The target is the regulatory protein Spx from Lactococcus.

Target sequence: MITLYYDLSSNSCKQALTWLKKHGIEYEMKRISKISEIDLMNVLALTENGFSDILKRPSRVNTQSREELRKIEMMNFTDGIRFISHHTHLLKTPIIFENNKLTIGYNAENMRIFLSRDYRNIEIL

Starting nanobody, numbered sequentially along the chain: QLQLVESGGGLVQAGGSMRLSCAASRNVDDYNMGWHRQAPGKQRELVAKILGHAEVYADSVKGRFTISRDNTKNTVYLQMNSLKVEDTAVYYCAALHPLRGEKYWGQGTQVTVSS

Predicted complex (target, then binder):
């Protein structure tokens, strides 16, 4: 079952939910503010570039958040996970994952990673 | 600044087992450590990664390969069981610092699986 961490005000989250519903894919929604350290670690393990894949860009956040992002760069891994779990406003949304598949934000082409089984059946035809 | 040296590659018969080692030149406890492979004519692909308690495997190796680490030796291992001819590739150790985004690669070790 796909897990989707969301923010209610995010247009990207609404688009991702609409896409999943349109394709008949089951999912579980969780608030981004409630992301567990375990899920955060599991998501990080799936990233290609680490925290930069899941944290908002400094250019898109206020001065306080920019300083918080800078602090993360100086932390060890354990402190970084804990800090982010208490500063979830720094995270991109949605965070969408299942098993070894991860996509961050909404991009219709990227969402297709969740169609792997069904897509191969279409290729046979 | 961080050096990764792979060892343990070689020739093995299909159905056999092999263990690769990746020695890091310093502490890598905070790193997302992994193995990638590149077969002739193909793009480099992820095999396995380990970060803290989290382990990630490519679907093609799940259940056959096991990644592990010994932080006291700054070493990461890949245990490869039930080897197939299609596992033939150069295997690369990689390290990613999840906070700083720094990536390091080893030089690779050849694994050849014969029928």

All structures and binding changes described here are computed predictions, and none is confirmed by measurement.

## Variant 1: L51I

L51I edits CDR2 of the starting design, the first parent, where Leu51 rests against target Leu44, Ala45 and Phe77. Predicted binding is severely impaired, and the parent stays. The variant has no reliable pose. Isoleucine is as large and hydrophobic as leucine but branches closer to the backbone, so shape probably matters at this patch.

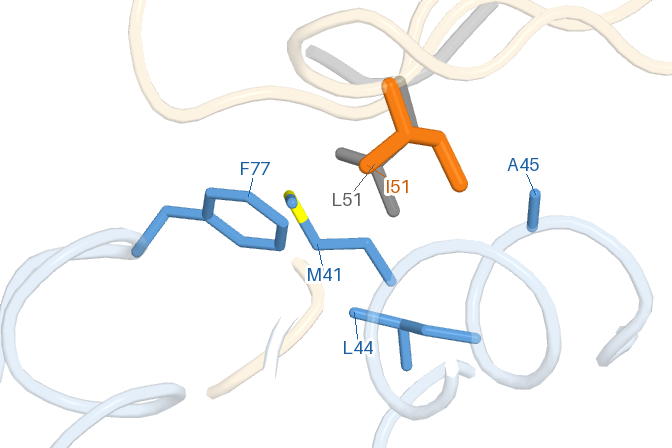
L51I is shown with target Met41, Leu44, Ala45 and Phe77, with the old side chain gray, the new one orange and target residues blue. Only one of the repeated predictions is pictured each time, with dashes for its possible hydrogen bonds; the text counts only contacts that most of the models share.

## Variant 2: L96A

L96A shortens a CDR3 leucine that lies against target Asn49. The variant is predicted to keep about the same affinity and is not carried forward. Ala96 makes no consistent contact, while binder Ala54 gains packing on target Met41 and binder Leu99 loses target Met75. The leucine's contact with the polar Asn49 appears to contribute little.

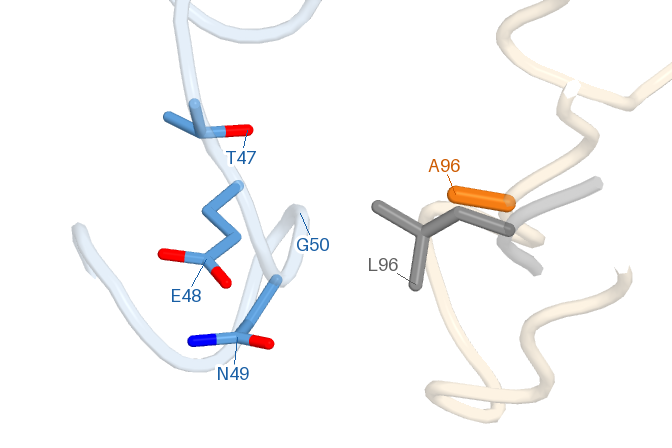
L96A is shown beside target Thr47, Glu48, Asn49 and Gly50.

## Variant 3: L51V and Y57G

L51V shortens the leucine on target Leu44, Ala45 and Phe77, and Y57G removes the side chain of CDR2 Tyr57, whose backbone hydrogen-bonds to target Asn100. Of the two designs, the better predicted binder is by far the parent, which stays. No dependable complex emerges. Reduced packing or a more flexible backbone could be responsible, but this pair does not separate them.

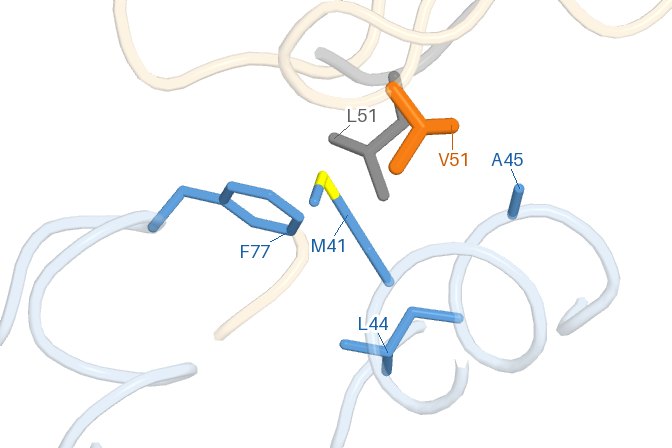
L51V is shown with target Met41, Leu44, Ala45 and Phe77.

## Variant 4: L51D

L51D puts a carboxylate where the binder's leucine meets target Leu44, Ala45 and Phe77. Per the model, the edit probably impairs recognition greatly, and it is dropped. The binder cannot be placed with confidence. A likely reason is the cost of stripping water from a charged group against a nonpolar surface.

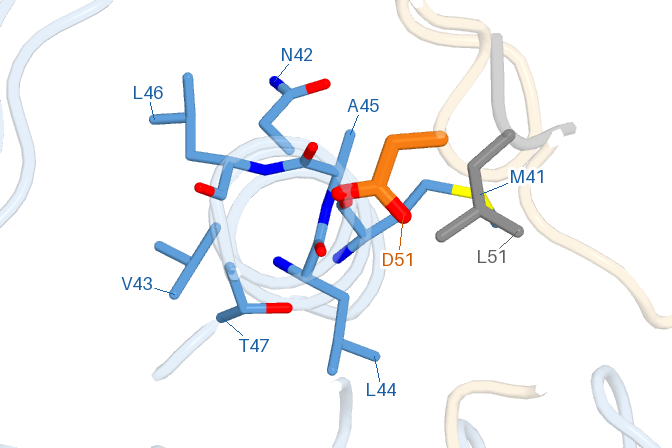
L51D, laid onto the parent's pose, is shown with target residues Met41 through Thr47.

## Variant 5: L96E

L96E introduces an acid at the CDR3 position that touches target Asn49. Calculations indicate that it strongly disfavors complex formation, so the parent stays. There is no trustworthy pose to inspect. Since alanine is tolerated here, the added charge is a likelier cause than the missing leucine, perhaps through repulsion from nearby target Glu48.

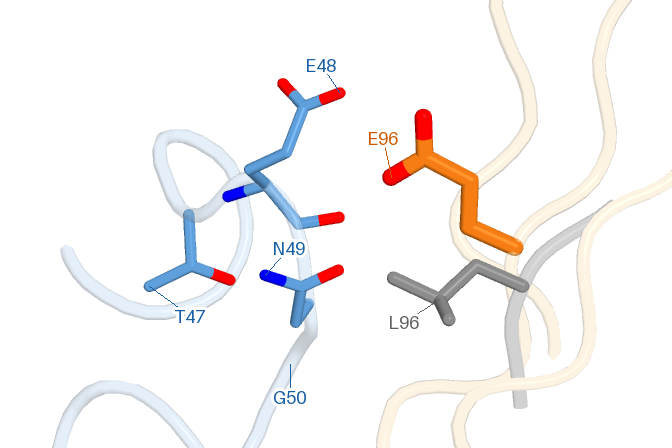
L96E is shown beside target Thr47, Glu48, Asn49 and Gly50.

## Variant 6: L51I and Y57F

L51I reshapes the side chain on target Leu44, Ala45 and Phe77, while Y57F removes the hydroxyl from the tyrosine whose backbone bonds to target Asn100. The pair is expected to render the binder less potent at binding Spx and is not kept.

Phe57 retains the backbone bond. Ile51 touches target Ala45 and Phe77 but not Leu44, binder Asn32 loses its bond to the target Ala45 backbone, and binder Ala54 gains target Met41. Isoleucine again seems to fit poorly, though the contacts do not explain why the pair fares less badly than L51I alone.

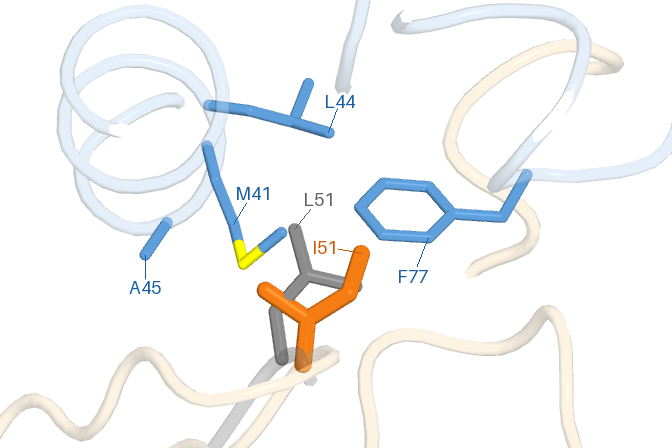
L51I is shown with target Met41, Leu44, Ala45 and Phe77.

## Variant 7: L51V

L51V, now alone, trims the leucine that contacts target Leu44, Ala45 and Phe77. Modelled binding is heavily impaired, and Leu51 stays. No pose is well defined. Valine, which branches like isoleucine and is smaller, probably cannot cover the patch. This edit thus suffices for a large loss without Y57G.

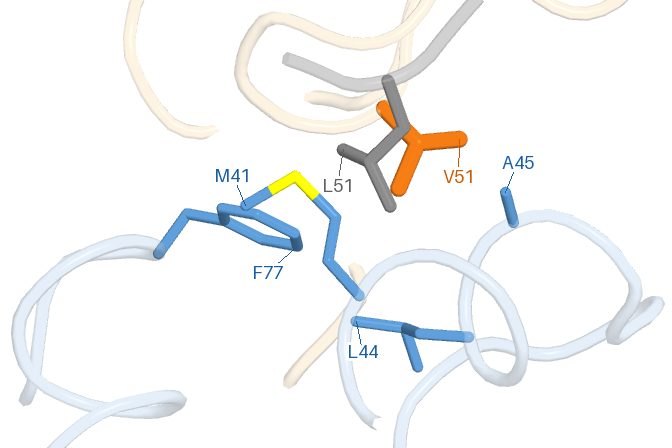
L51V is shown against target Met41, Leu44, Ala45 and Phe77.

## Variant 8: N32F and L96Q

N32F replaces a CDR1 asparagine that hydrogen-bonds to the backbone of target Ala45, and L96Q replaces the leucine on target Asn49. The variant loses predicted affinity and is set aside.

Phe32 packs against target Leu44, and Gln96 bonds to the backbone of target Glu48. Target Ala45 gains packing from binder Lys49 but loses it from Leu51, and binder Lys103 loses its bond to target Asn49. A phenyl ring cannot replace the asparagine's hydrogen bond, which may contribute, but neither edit is isolated.

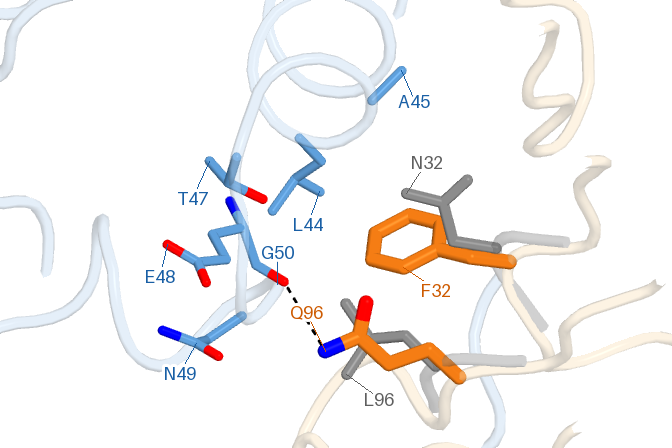
N32F and L96Q are shown with target Leu44, Ala45, Glu48 and Asn49.

## Variant 9: H53F and A58S

Both edits lie in CDR2, where His53 touches target Met41 and Ala58 has no lasting contact. Between parent and variant, the better predicted binder is the variant, which becomes the new parent.

Phe53 reaches target Ile38 as well as Met41, Ser58 only grazes target Asn100, and binder Lys103 gains packing on target Asn49. A larger, less polar ring plausibly suits these hydrophobic helix residues, although the gain cannot be assigned to either edit alone.

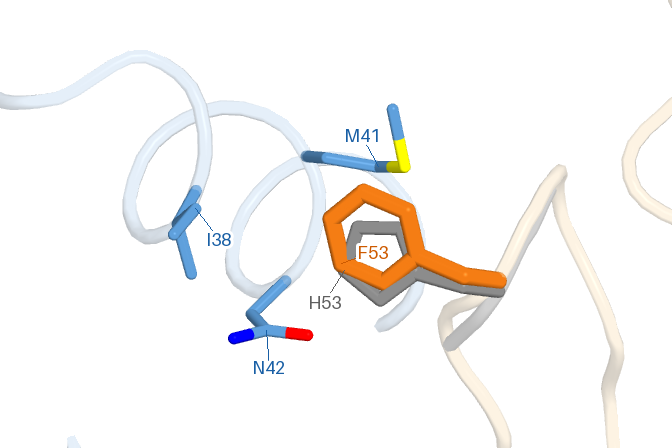
H53F is shown with target Ile38, Met41 and Asn42.

## Variant 10: A54L and Y57T

A54L enlarges a CDR2 alanine that sits against target Asn42, and Y57T replaces the tyrosine whose backbone bonds to target Asn100. Per the model, the pair probably weakens recognition sharply, and the parent stays. No credible pose is found. Leucine may crowd the target helix, or threonine may alter the local backbone, and the two effects cannot be told apart.

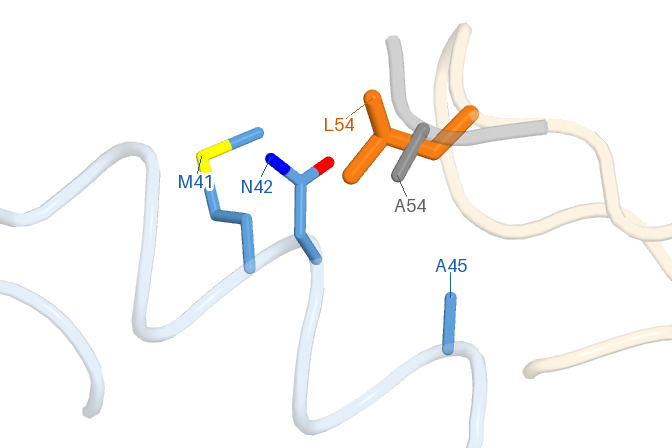
A54L is shown with target Met41, Asn42 and Ala45.

## Variant 11: L99V

L99V shortens a CDR3 leucine that contacts target Phe51, Ile72, Met75, Asn76 and Phe77. Calculations indicate that the edit favors complex formation, and it is carried forward.

Val99 keeps target Phe51 and Phe77, adds Glu73 and gives up the rest. Packing also disappears between binder Pro98 and target Leu44, and between binder Lys103 and target Asn49. The compact side chain may sit more easily beside the aromatic rings, but the contacts alone do not explain the gain.

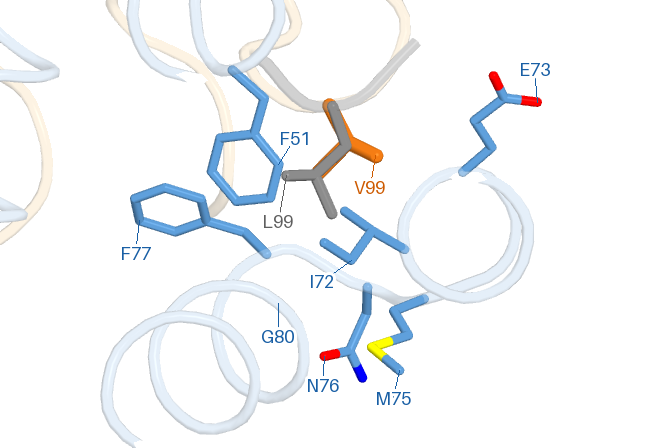
L99V is shown with target Phe51, Ile72, Glu73, Met75, Asn76 and Phe77.

## Variant 12: L51Y

L51Y places an aromatic ring where the parent's leucine now touches target Met41, Leu44, Ala45 and Phe77. The edit is predicted to make the binder far less potent at binding Spx and is discarded. The binding mode is unresolved. Tyrosine is probably too bulky for the space that leucine occupies.

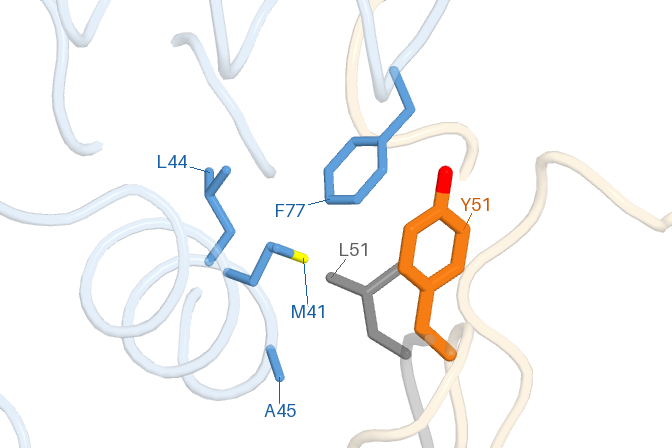
L51Y is shown with target Met41, Leu44, Ala45 and Phe77.

## Variant 13: P98V

P98V replaces a CDR3 proline that touches target Phe77 and forms a backbone-to-backbone hydrogen bond with target Phe51. Computed binding is improved, and the variant becomes the parent.

Val98 keeps that bond and packs against target Leu44, Phe51 and Phe77. Binder Asp30 gains packing on target Asn76 and recovers a bond to the Phe77 backbone, while binder Lys49 adds one to the backbone of target Leu46. Valine likely fills this hydrophobic patch better, and releasing the proline ring may help the loop settle.

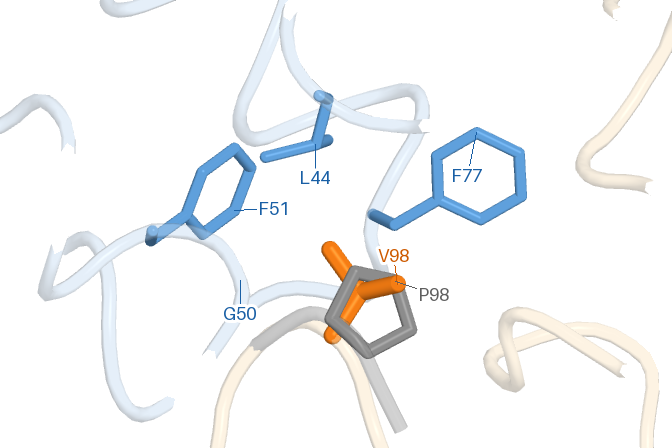
P98V is shown with target Leu44, Gly50, Phe51 and Phe77.

## Variant 14: D30L

D30L puts a nonpolar side chain in CDR1, where Asp30 lies against target Asn76 and Phe77 and hydrogen-bonds to the Phe77 backbone. The variant loses much of its predicted affinity, so Asp30 stays.

Leu30 retains only packing on Phe77. Also lost are the bonds from binder Lys49 to target Leu46 and from binder Asp59 to target Asn100, along with binder Leu51's contact with target Met41. A new salt bridge from binder Lys103 to target Glu48 does not compensate. The aspartate's hydrogen bond probably helps to position the wider interface.

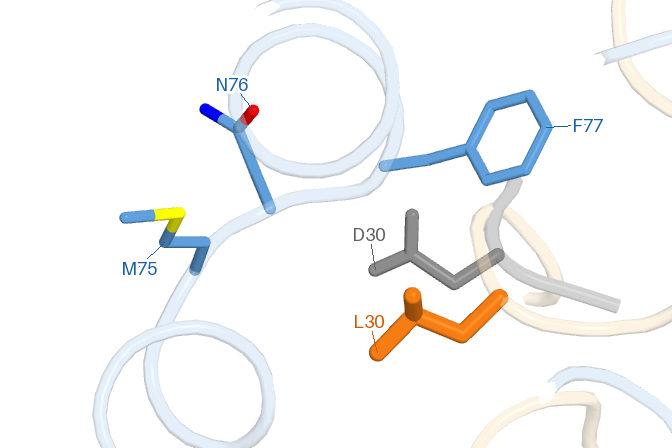
D30L is shown with target Met75, Asn76 and Phe77.

## Variant 15: D30H and L96Q

D30H replaces the aspartate on target Asn76 and Phe77, and L96Q the leucine on target Asn49. Of the two designs, the parent is predicted to bind far better and is retained. The variant yields no convincing pose. Histidine may fail to reproduce the aspartate's bond to the target backbone, but Gln96 could also contribute.

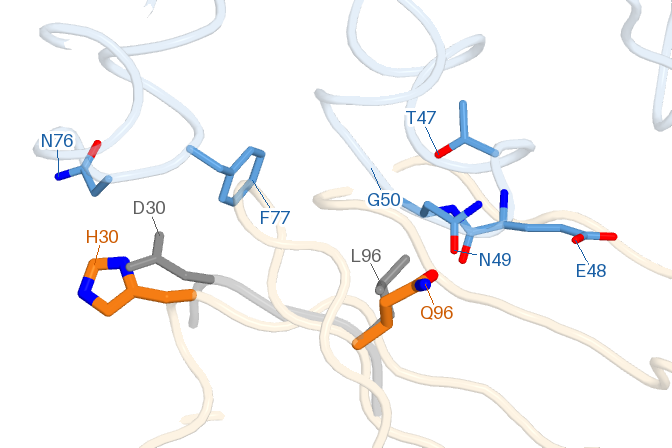
D30H and L96Q, laid onto the parent's pose, are shown with target Glu48, Asn49, Asn76 and Phe77.

## Variant 16: D30W

D30W substitutes a large ring for the aspartate that touches target Asn76 and bonds to the Phe77 backbone. Per the model, it probably impairs recognition, and the parent stays.

Trp30 spreads over target Phe51, Met75, Asn76 and Phe77 and bonds to the Met75 backbone, while binder Val98 gains target Gly50. However, binder Lys49 loses its bonds to target Leu46 and Thr47, and binder Leu51 loses target Met41. The new contacts may partly offset these losses, consistent with a smaller penalty than for D30L.

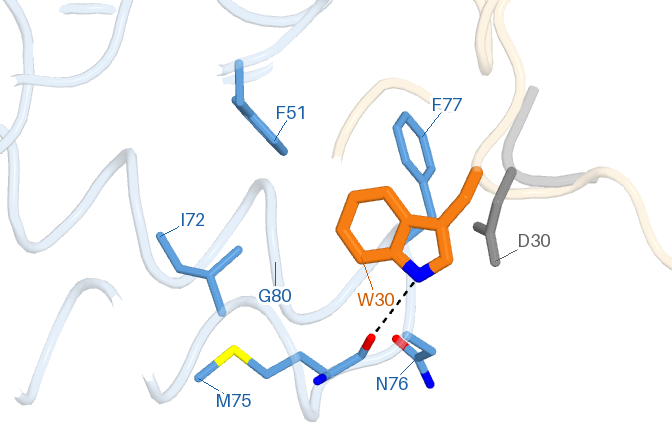
D30W is shown with target Phe51, Met75, Asn76 and Phe77.

## Variant 17: L51W

L51W introduces an indole where the binder's leucine meets target Met41, Leu44, Ala45 and Phe77. Calculations indicate that it strongly disfavors complex formation, and it is not kept. No reliable pose results. As with tyrosine, excess bulk is the likely cause.

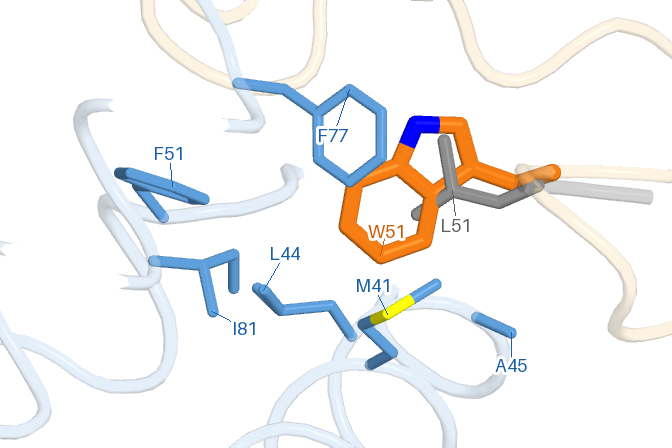
L51W is shown with target Met41, Leu44, Ala45, Phe51, Phe77 and Ile81.

## Final design

The best design is variant 13, which carries H53F, A58S, P98V and L99V. It is predicted to bind far better than the start, with a confidently modelled interface.

Final sequence: QLQLVESGGGLVQAGGSMRLSCAASRNVDDYNMGWHRQAPGKQRELVAKILGFAEVYSDSVKGRFTISRDNTKNTVYLQMNSLKVEDTAVYYCAALHVVRGEKYWGQGTQVTVSS

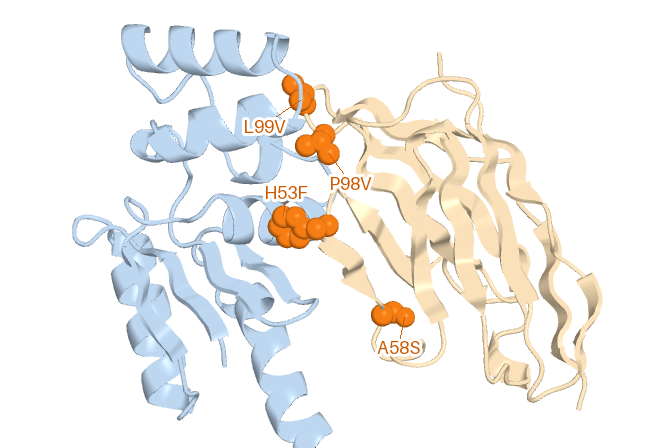
The final complex is shown with the target pale blue, the binder pale orange and the side chains that differ from the start as orange spheres.

## What the predictions favor

The predictions favor well-fitted hydrophobic side chains over target Ile38, Met41, Leu44, Ala45, Phe51 and Phe77. Binder position 51 calls for leucine, since isoleucine, valine, aspartate, tyrosine and tryptophan all fare much worse. Valine is preferred at binder positions 98 and 99, beside the target's phenylalanines. Phe53 appears to suit target Ile38 and Met41, although it is tested only together with Ser58.

Around this core, the favored design hydrogen-bonds to the target backbone through binder Asp30, Asn32 and Lys49, with the most direct evidence for keeping Asp30. Binder position 96 accepts leucine or alanine but not glutamate. Ala54 and Tyr57 are safest retained, though they are edited only in pairs. Overall, the predictions argue against acids at binder positions 51 and 96, and against trading hydrogen bonds to the target backbone for bulk, even when the larger residue touches more of Spx.